The target was the chaperone modulatory protein CbpM.

Target sequence: MANITVTFTITEFCLHTGVTEEELNEIVGLGVIEPYEDDNADWQFDDRAASVVQRALRLREELALDWPGIAVALTLLEENSRLREENRLLLQRLSRFISHP

Starting minibinder sequence: MSLEELFRRVAEAARELIRTSEHPEKYRKILAGAETAYGLYRAGGMSGREFRKLAGRILKYLEEML

All structures and changes in binding described here were predicted by computation, and none was measured.

## Variant 1: E50Y

Binder Glu50, in helix 3, rested against target Thr75 and Glu79, close to the like charges of both Glu78 and Glu79. Substituting tyrosine was predicted to be damaging. The variant could not be placed reliably on the target, so its contacts were unknown; the ring may have been too bulky here.

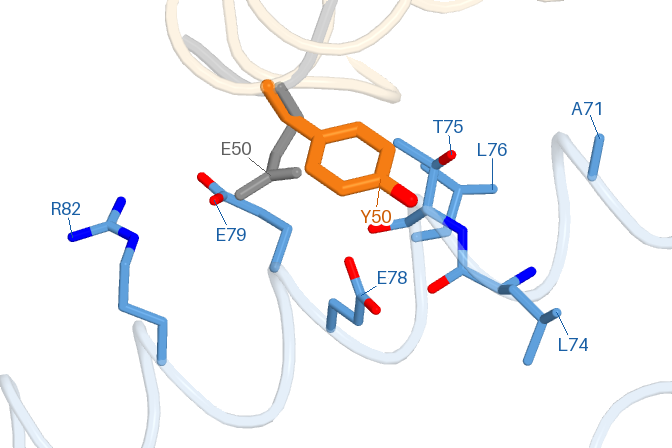
E50Y overlaid on the parent's pose near target Thr75, Glu78 and Glu79, with the old side chain gray, the new one orange and target residues blue. In every panel, a dashed line is a polar contact in that particular model; a bond that most other predictions lack is treated as absent in the text.

## Variant 2: K53Y

One helical turn along, binder Lys53 formed a salt bridge with target Glu78. With tyrosine there, predicted affinity decreased. No dependable pose emerged, but a neutral ring cannot pair charges with a carboxylate, which plausibly accounted for the loss.

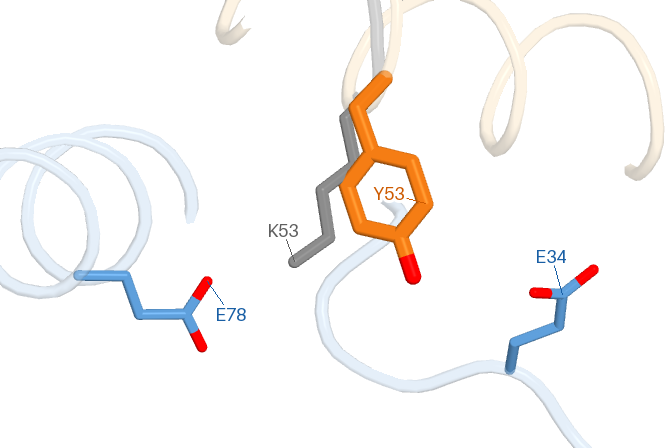
K53Y superimposed on the parent's pose, with target Glu34 and Glu78.

## Variant 3: R49Q

Arg49, in the binder's helix 3, lay against the similarly charged target Arg82. Glutamine left predicted binding about the same and was not kept. It only grazed Arg82, and binder Tyr61 stopped packing against target Asn25. Relief from repulsion may have been offset by lost packing.

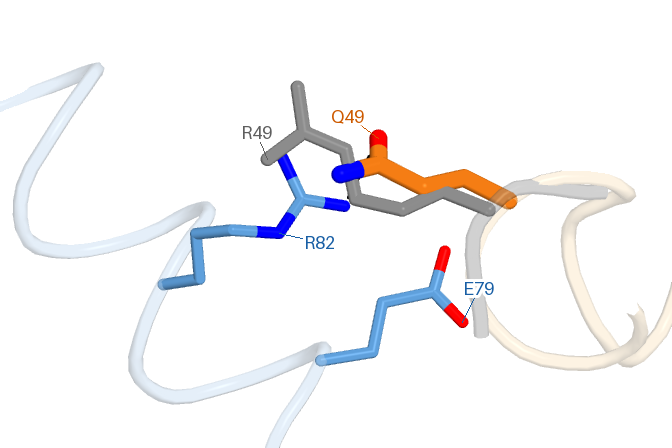
R49Q beside target Glu79 and Arg82.

## Variant 4: T36F

In helix 2, binder Thr36 touched target Val72. Predicted binding was weaker with phenylalanine, and the binding geometry became uncertain. Although valine is a suitable hydrophobic partner, a space that fitted threonine perhaps could not hold a ring.

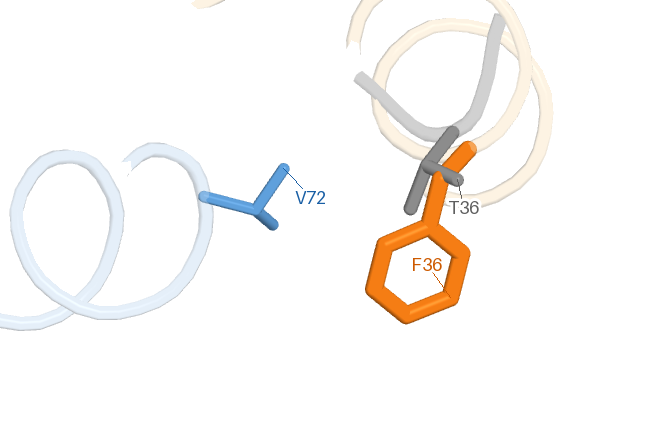
T36F next to target Val72.

## Variant 5: R57Y

Binder Arg57, in helix 3, packed against target Gly31, hydrogen-bonded to its backbone and formed a salt bridge with target Glu34. Changing it to tyrosine decreased predicted affinity. The new contacts could not be assigned, but tyrosine probably could not replace a guanidinium group, which supplies a charge and several hydrogen-bond donors at once.

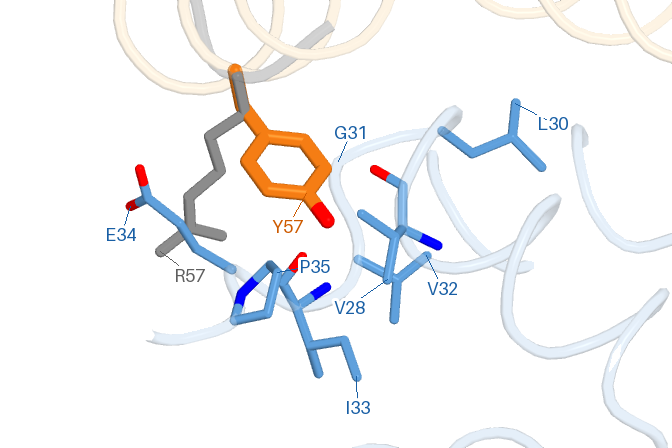
R57Y laid over the parent's pose near target Gly31, Val32 and Glu34.

## Variant 6: E64R

Near the end of helix 3, binder Glu64 faced another negative charge, target Glu37. Reversing its charge with arginine was predicted to be advantageous. Arg64 formed a salt bridge with Glu37, and turning repulsion into attraction apparently outweighed the loss of a hydrogen bond between binder Ser47 and target Glu79. This variant became the parent sequence.

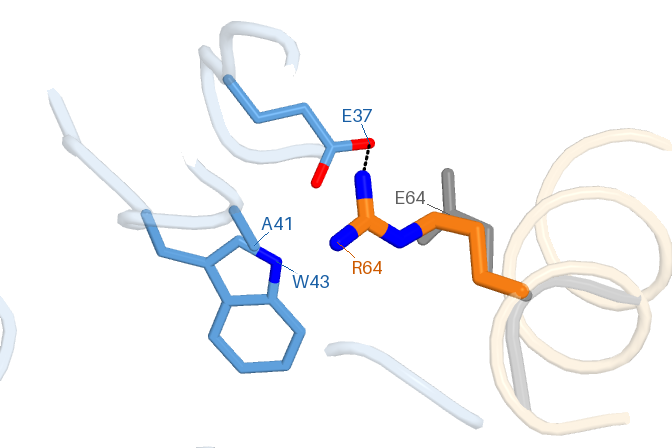
E64R with target Glu37, Ala41 and Trp43.

## Variant 7: K26D

Lys26, in the binder's helix 2, lay against target Asn25 and hydrogen-bonded to it. Aspartate made predicted binding far weaker than for the parent sequence, and no reliable pose was found. A likely cause was the arrival of a negative charge near target Glu22 and Glu26.

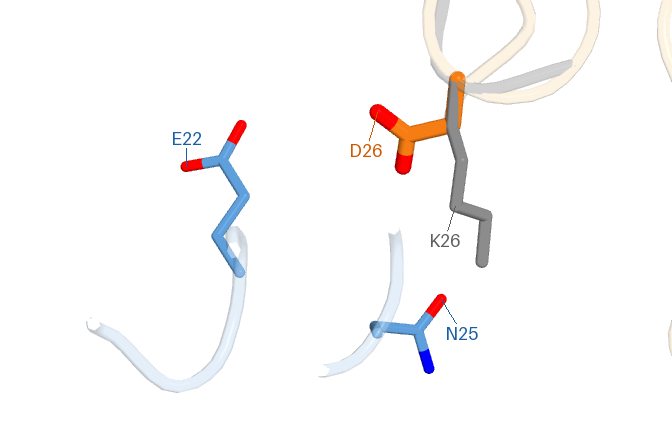
K26D overlaid on the parent's pose beside target Glu22 and Asn25.

## Variant 8: K29M

Binder Lys29, also in helix 2, made a salt bridge with target Glu26 and packed against target Pro68. Predicted affinity decreased sharply with methionine. The complex was too uncertain to interpret, but methionine resembles lysine in length while lacking its charge, suggesting that the salt bridge mattered.

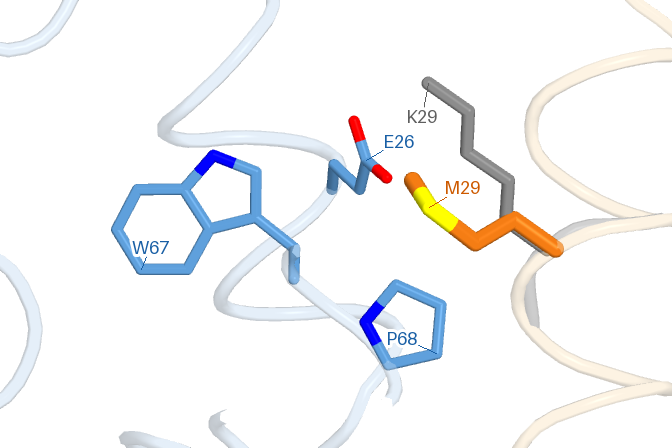
K29M superimposed on the parent's pose near target Glu26, Trp67 and Pro68.

## Variant 9: G45I

Gly45, in the loop between binder helices 2 and 3, made only glancing contact with target Leu76. Isoleucine was predicted to be tolerated, without a gain, so glycine stayed. The larger residue likewise only brushed Leu76, and presumably buried little of its added hydrophobic surface.

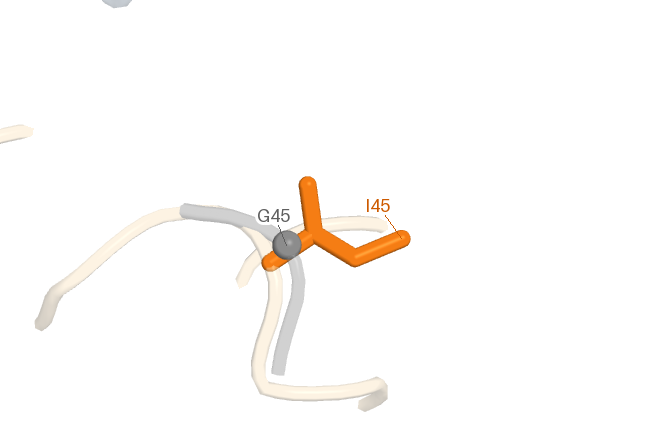
G45I, with no target residue near enough to be drawn.

## Variant 10: K26Q

Glutamine replaced binder Lys26, the hydrogen-bond partner of target Asn25. Predicted affinity was essentially unchanged, and the parent sequence was retained. Gln26 scarcely reached target Asn25 and Glu26. The hydrogen bond therefore seemed dispensable, which supported charge repulsion as the trouble with aspartate.

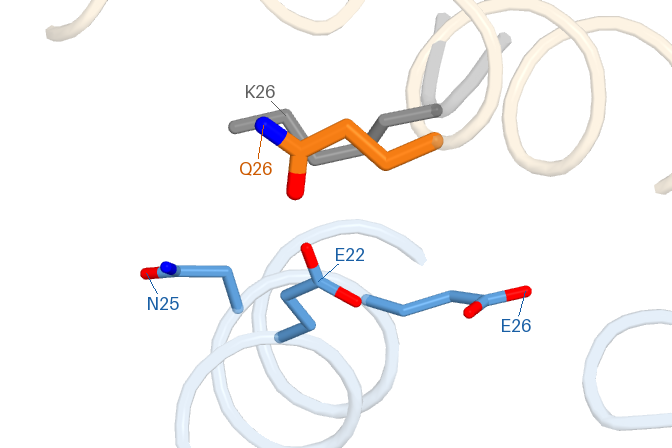
K26Q near target Glu22, Asn25 and Glu26.

## Variant 11: I58Q

Binder Ile58, in helix 3, made a hydrophobic contact with target Leu30. With glutamine, predicted binding was much stronger. Gln58 kept the packing and added a hydrogen bond to the Leu30 backbone, while binder Arg57 gained one to the backbone of target Val32. Even hydrophobic residues have polar backbone groups, and satisfying them probably drove the gain. I58Q joined E64R in the parent sequence.

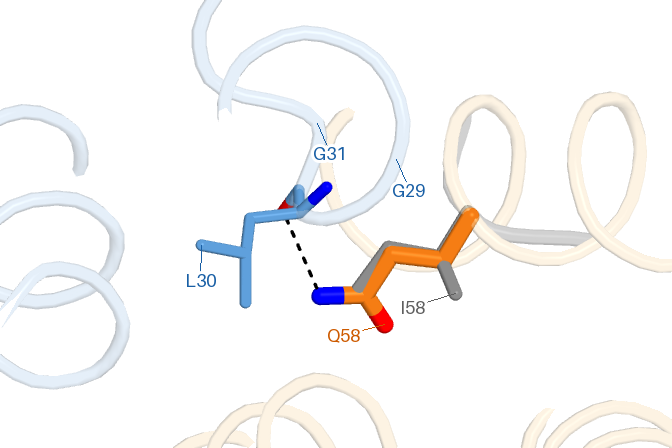
I58Q against target Gly29, Leu30 and Gly31.

## Variant 12: R49E

Binder Arg49 still sat near the positive charge of target Arg82. Glutamate was predicted to be tolerated but no better, and was not adopted. It found no lasting partner on the target. Elsewhere, binder Ser47 gained hydrogen bonds to target Glu79, binder Arg64 gained one to the backbone of target Ala41, and binder Glu50's charge no longer lay close to Glu79. These contacts did not explain the flat result.

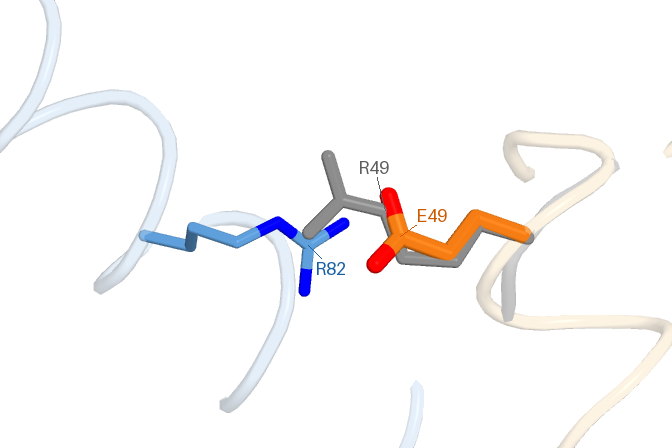
R49E with target Arg82.

## Variant 13: L54H

Leu54, in the binder's helix 3, rested on target Gly31. Histidine was predicted to be severely damaging. Yet His54 hydrogen-bonded to the Gly31 backbone and to target Thr75, against which it also packed, and binder Ser47 regained its bond to target Glu79. The contacts alone did not account for the loss; burying a polar ring may have cost more than the bonds repaid.

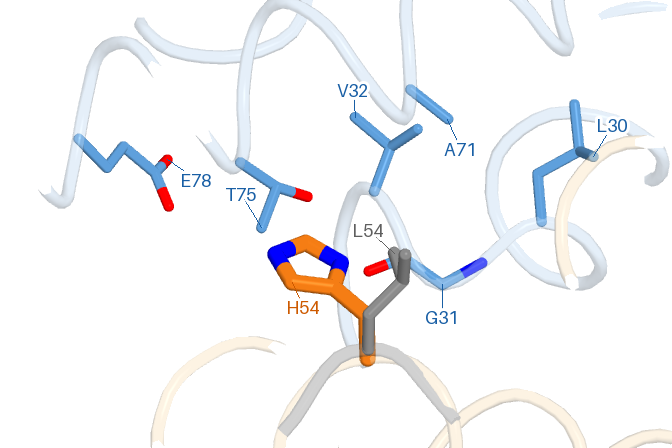
L54H among target Leu30, Gly31, Val32 and Thr75.

## Variant 14: R49D

Aspartate, the shorter acid, replaced binder Arg49 near target Arg82. Predicted affinity held steady, and arginine remained. Asp49 made no persistent target contact, and the changes elsewhere matched those with glutamate. With positive, neutral and negative residues faring alike, this position appeared peripheral.

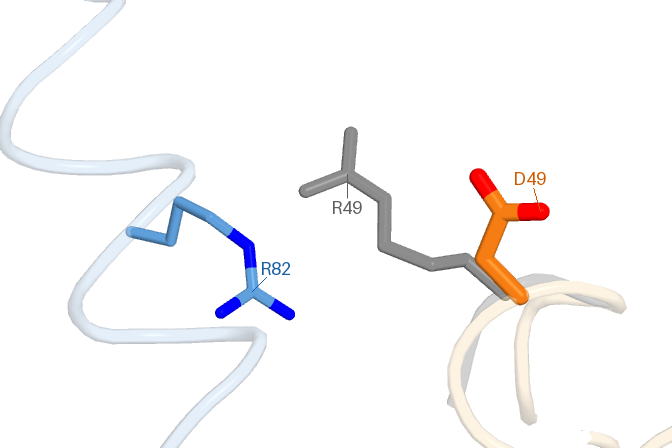
R49D with target Arg82.

## Variant 15: K60Q

Binder Lys60, in helix 3, formed a salt bridge with target Glu34. Substituting glutamine caused a large decrease in predicted affinity. Gln60 hardly met Glu34, and binder Arg57 lost its hydrogen bond to the target Val32 backbone. The charge pair may thus have steadied neighboring contacts as well.

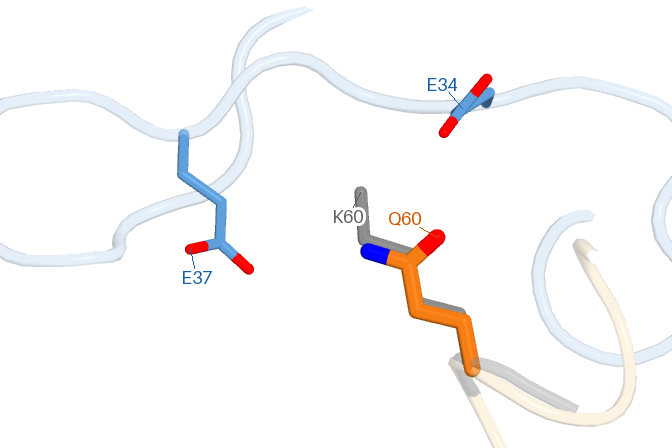
K60Q near target Glu34 and Glu37.

## Variant 16: S47F

In the parent sequence, the binder's loop residue Ser47 only skimmed target Glu79. Phenylalanine gave much weaker predicted binding, although it packed against target Glu79 and Leu83. That added contact did not explain the result, but the ring may have strained the loop or shielded the carboxylate from water.

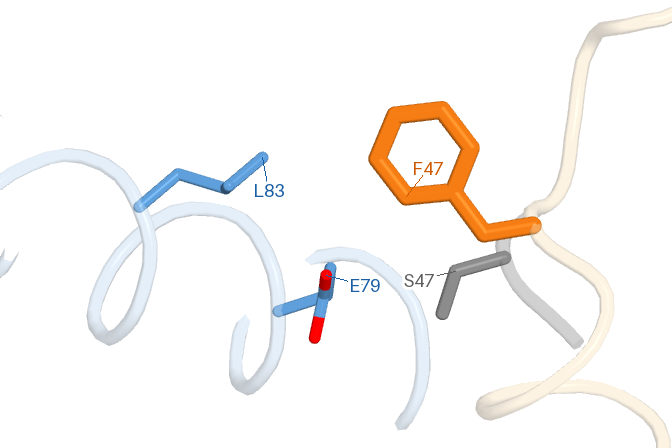
S47F beside target Glu79 and Leu83.

## Variant 17: E50A

Binder Glu50 now made a salt bridge with target Arg82, while still touching target Thr75 and Glu79 and lying near the charges of Glu78 and Glu79. Trimming it to alanine increased predicted affinity. Ala50 packed against Glu79, and binder Ser47 again hydrogen-bonded to that residue. Removing repulsion without adding tyrosine's bulk was probably worth more than the lost salt bridge. The substitution was kept.

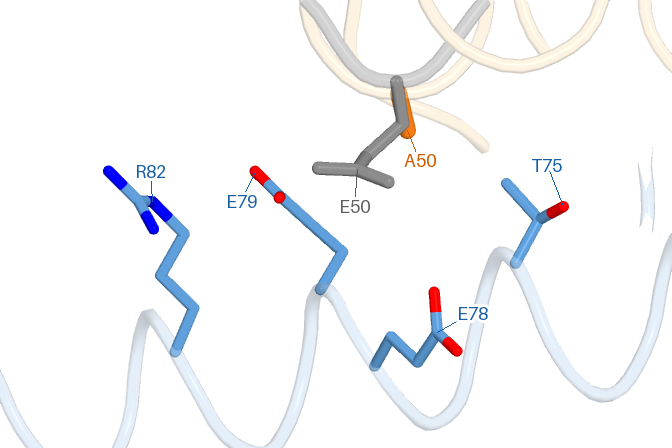
E50A with target Thr75, Glu78, Glu79 and Arg82.

## What the predictions favored

The best design combined E50A, I58Q and E64R. It had a confidently modelled interface and far stronger predicted binding than the starting sequence.

Final sequence: MSLEELFRRVAEAARELIRTSEHPEKYRKILAGAETAYGLYRAGGMSGRAFRKLAGRQLKYLERML

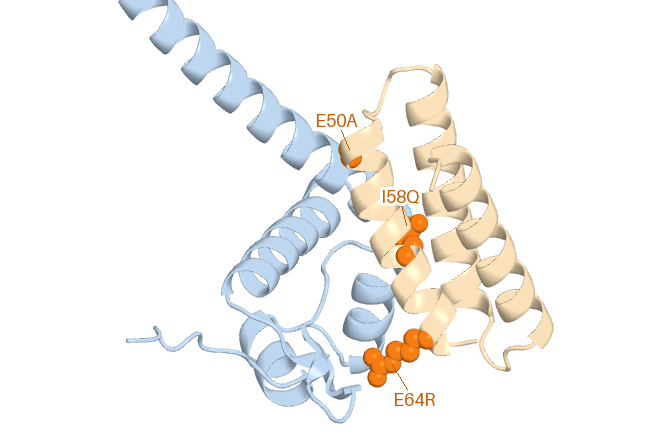
The whole final complex, with the target pale blue, the binder pale orange and the side chains of E50A, I58Q and E64R as orange spheres.

The predictions favored positive binder side chains opposite CbpM's acidic ones: Lys29 with target Glu26, Lys53 with Glu78, Arg57 and Lys60 with Glu34, and Arg64 with Glu37. Along target Leu30 to Val32, they favored backbone hydrogen bonds from binder Gln58 and Arg57, beside a nonpolar Leu54. At binder position 50, small, uncharged alanine did best. Binder Ile30, Met46 and Tyr61 supplied further packing but were never varied, while positions 45 and 49 were indifferent to the substitutions tried.

The predictions disfavored removing the binder's salt-bridging positive charges, placing acids at binder positions 26, 50 or 64, and introducing histidine at 54. Large aromatic side chains were also disfavored wherever they were tried, at binder positions 36, 47, 50, 53 and 57.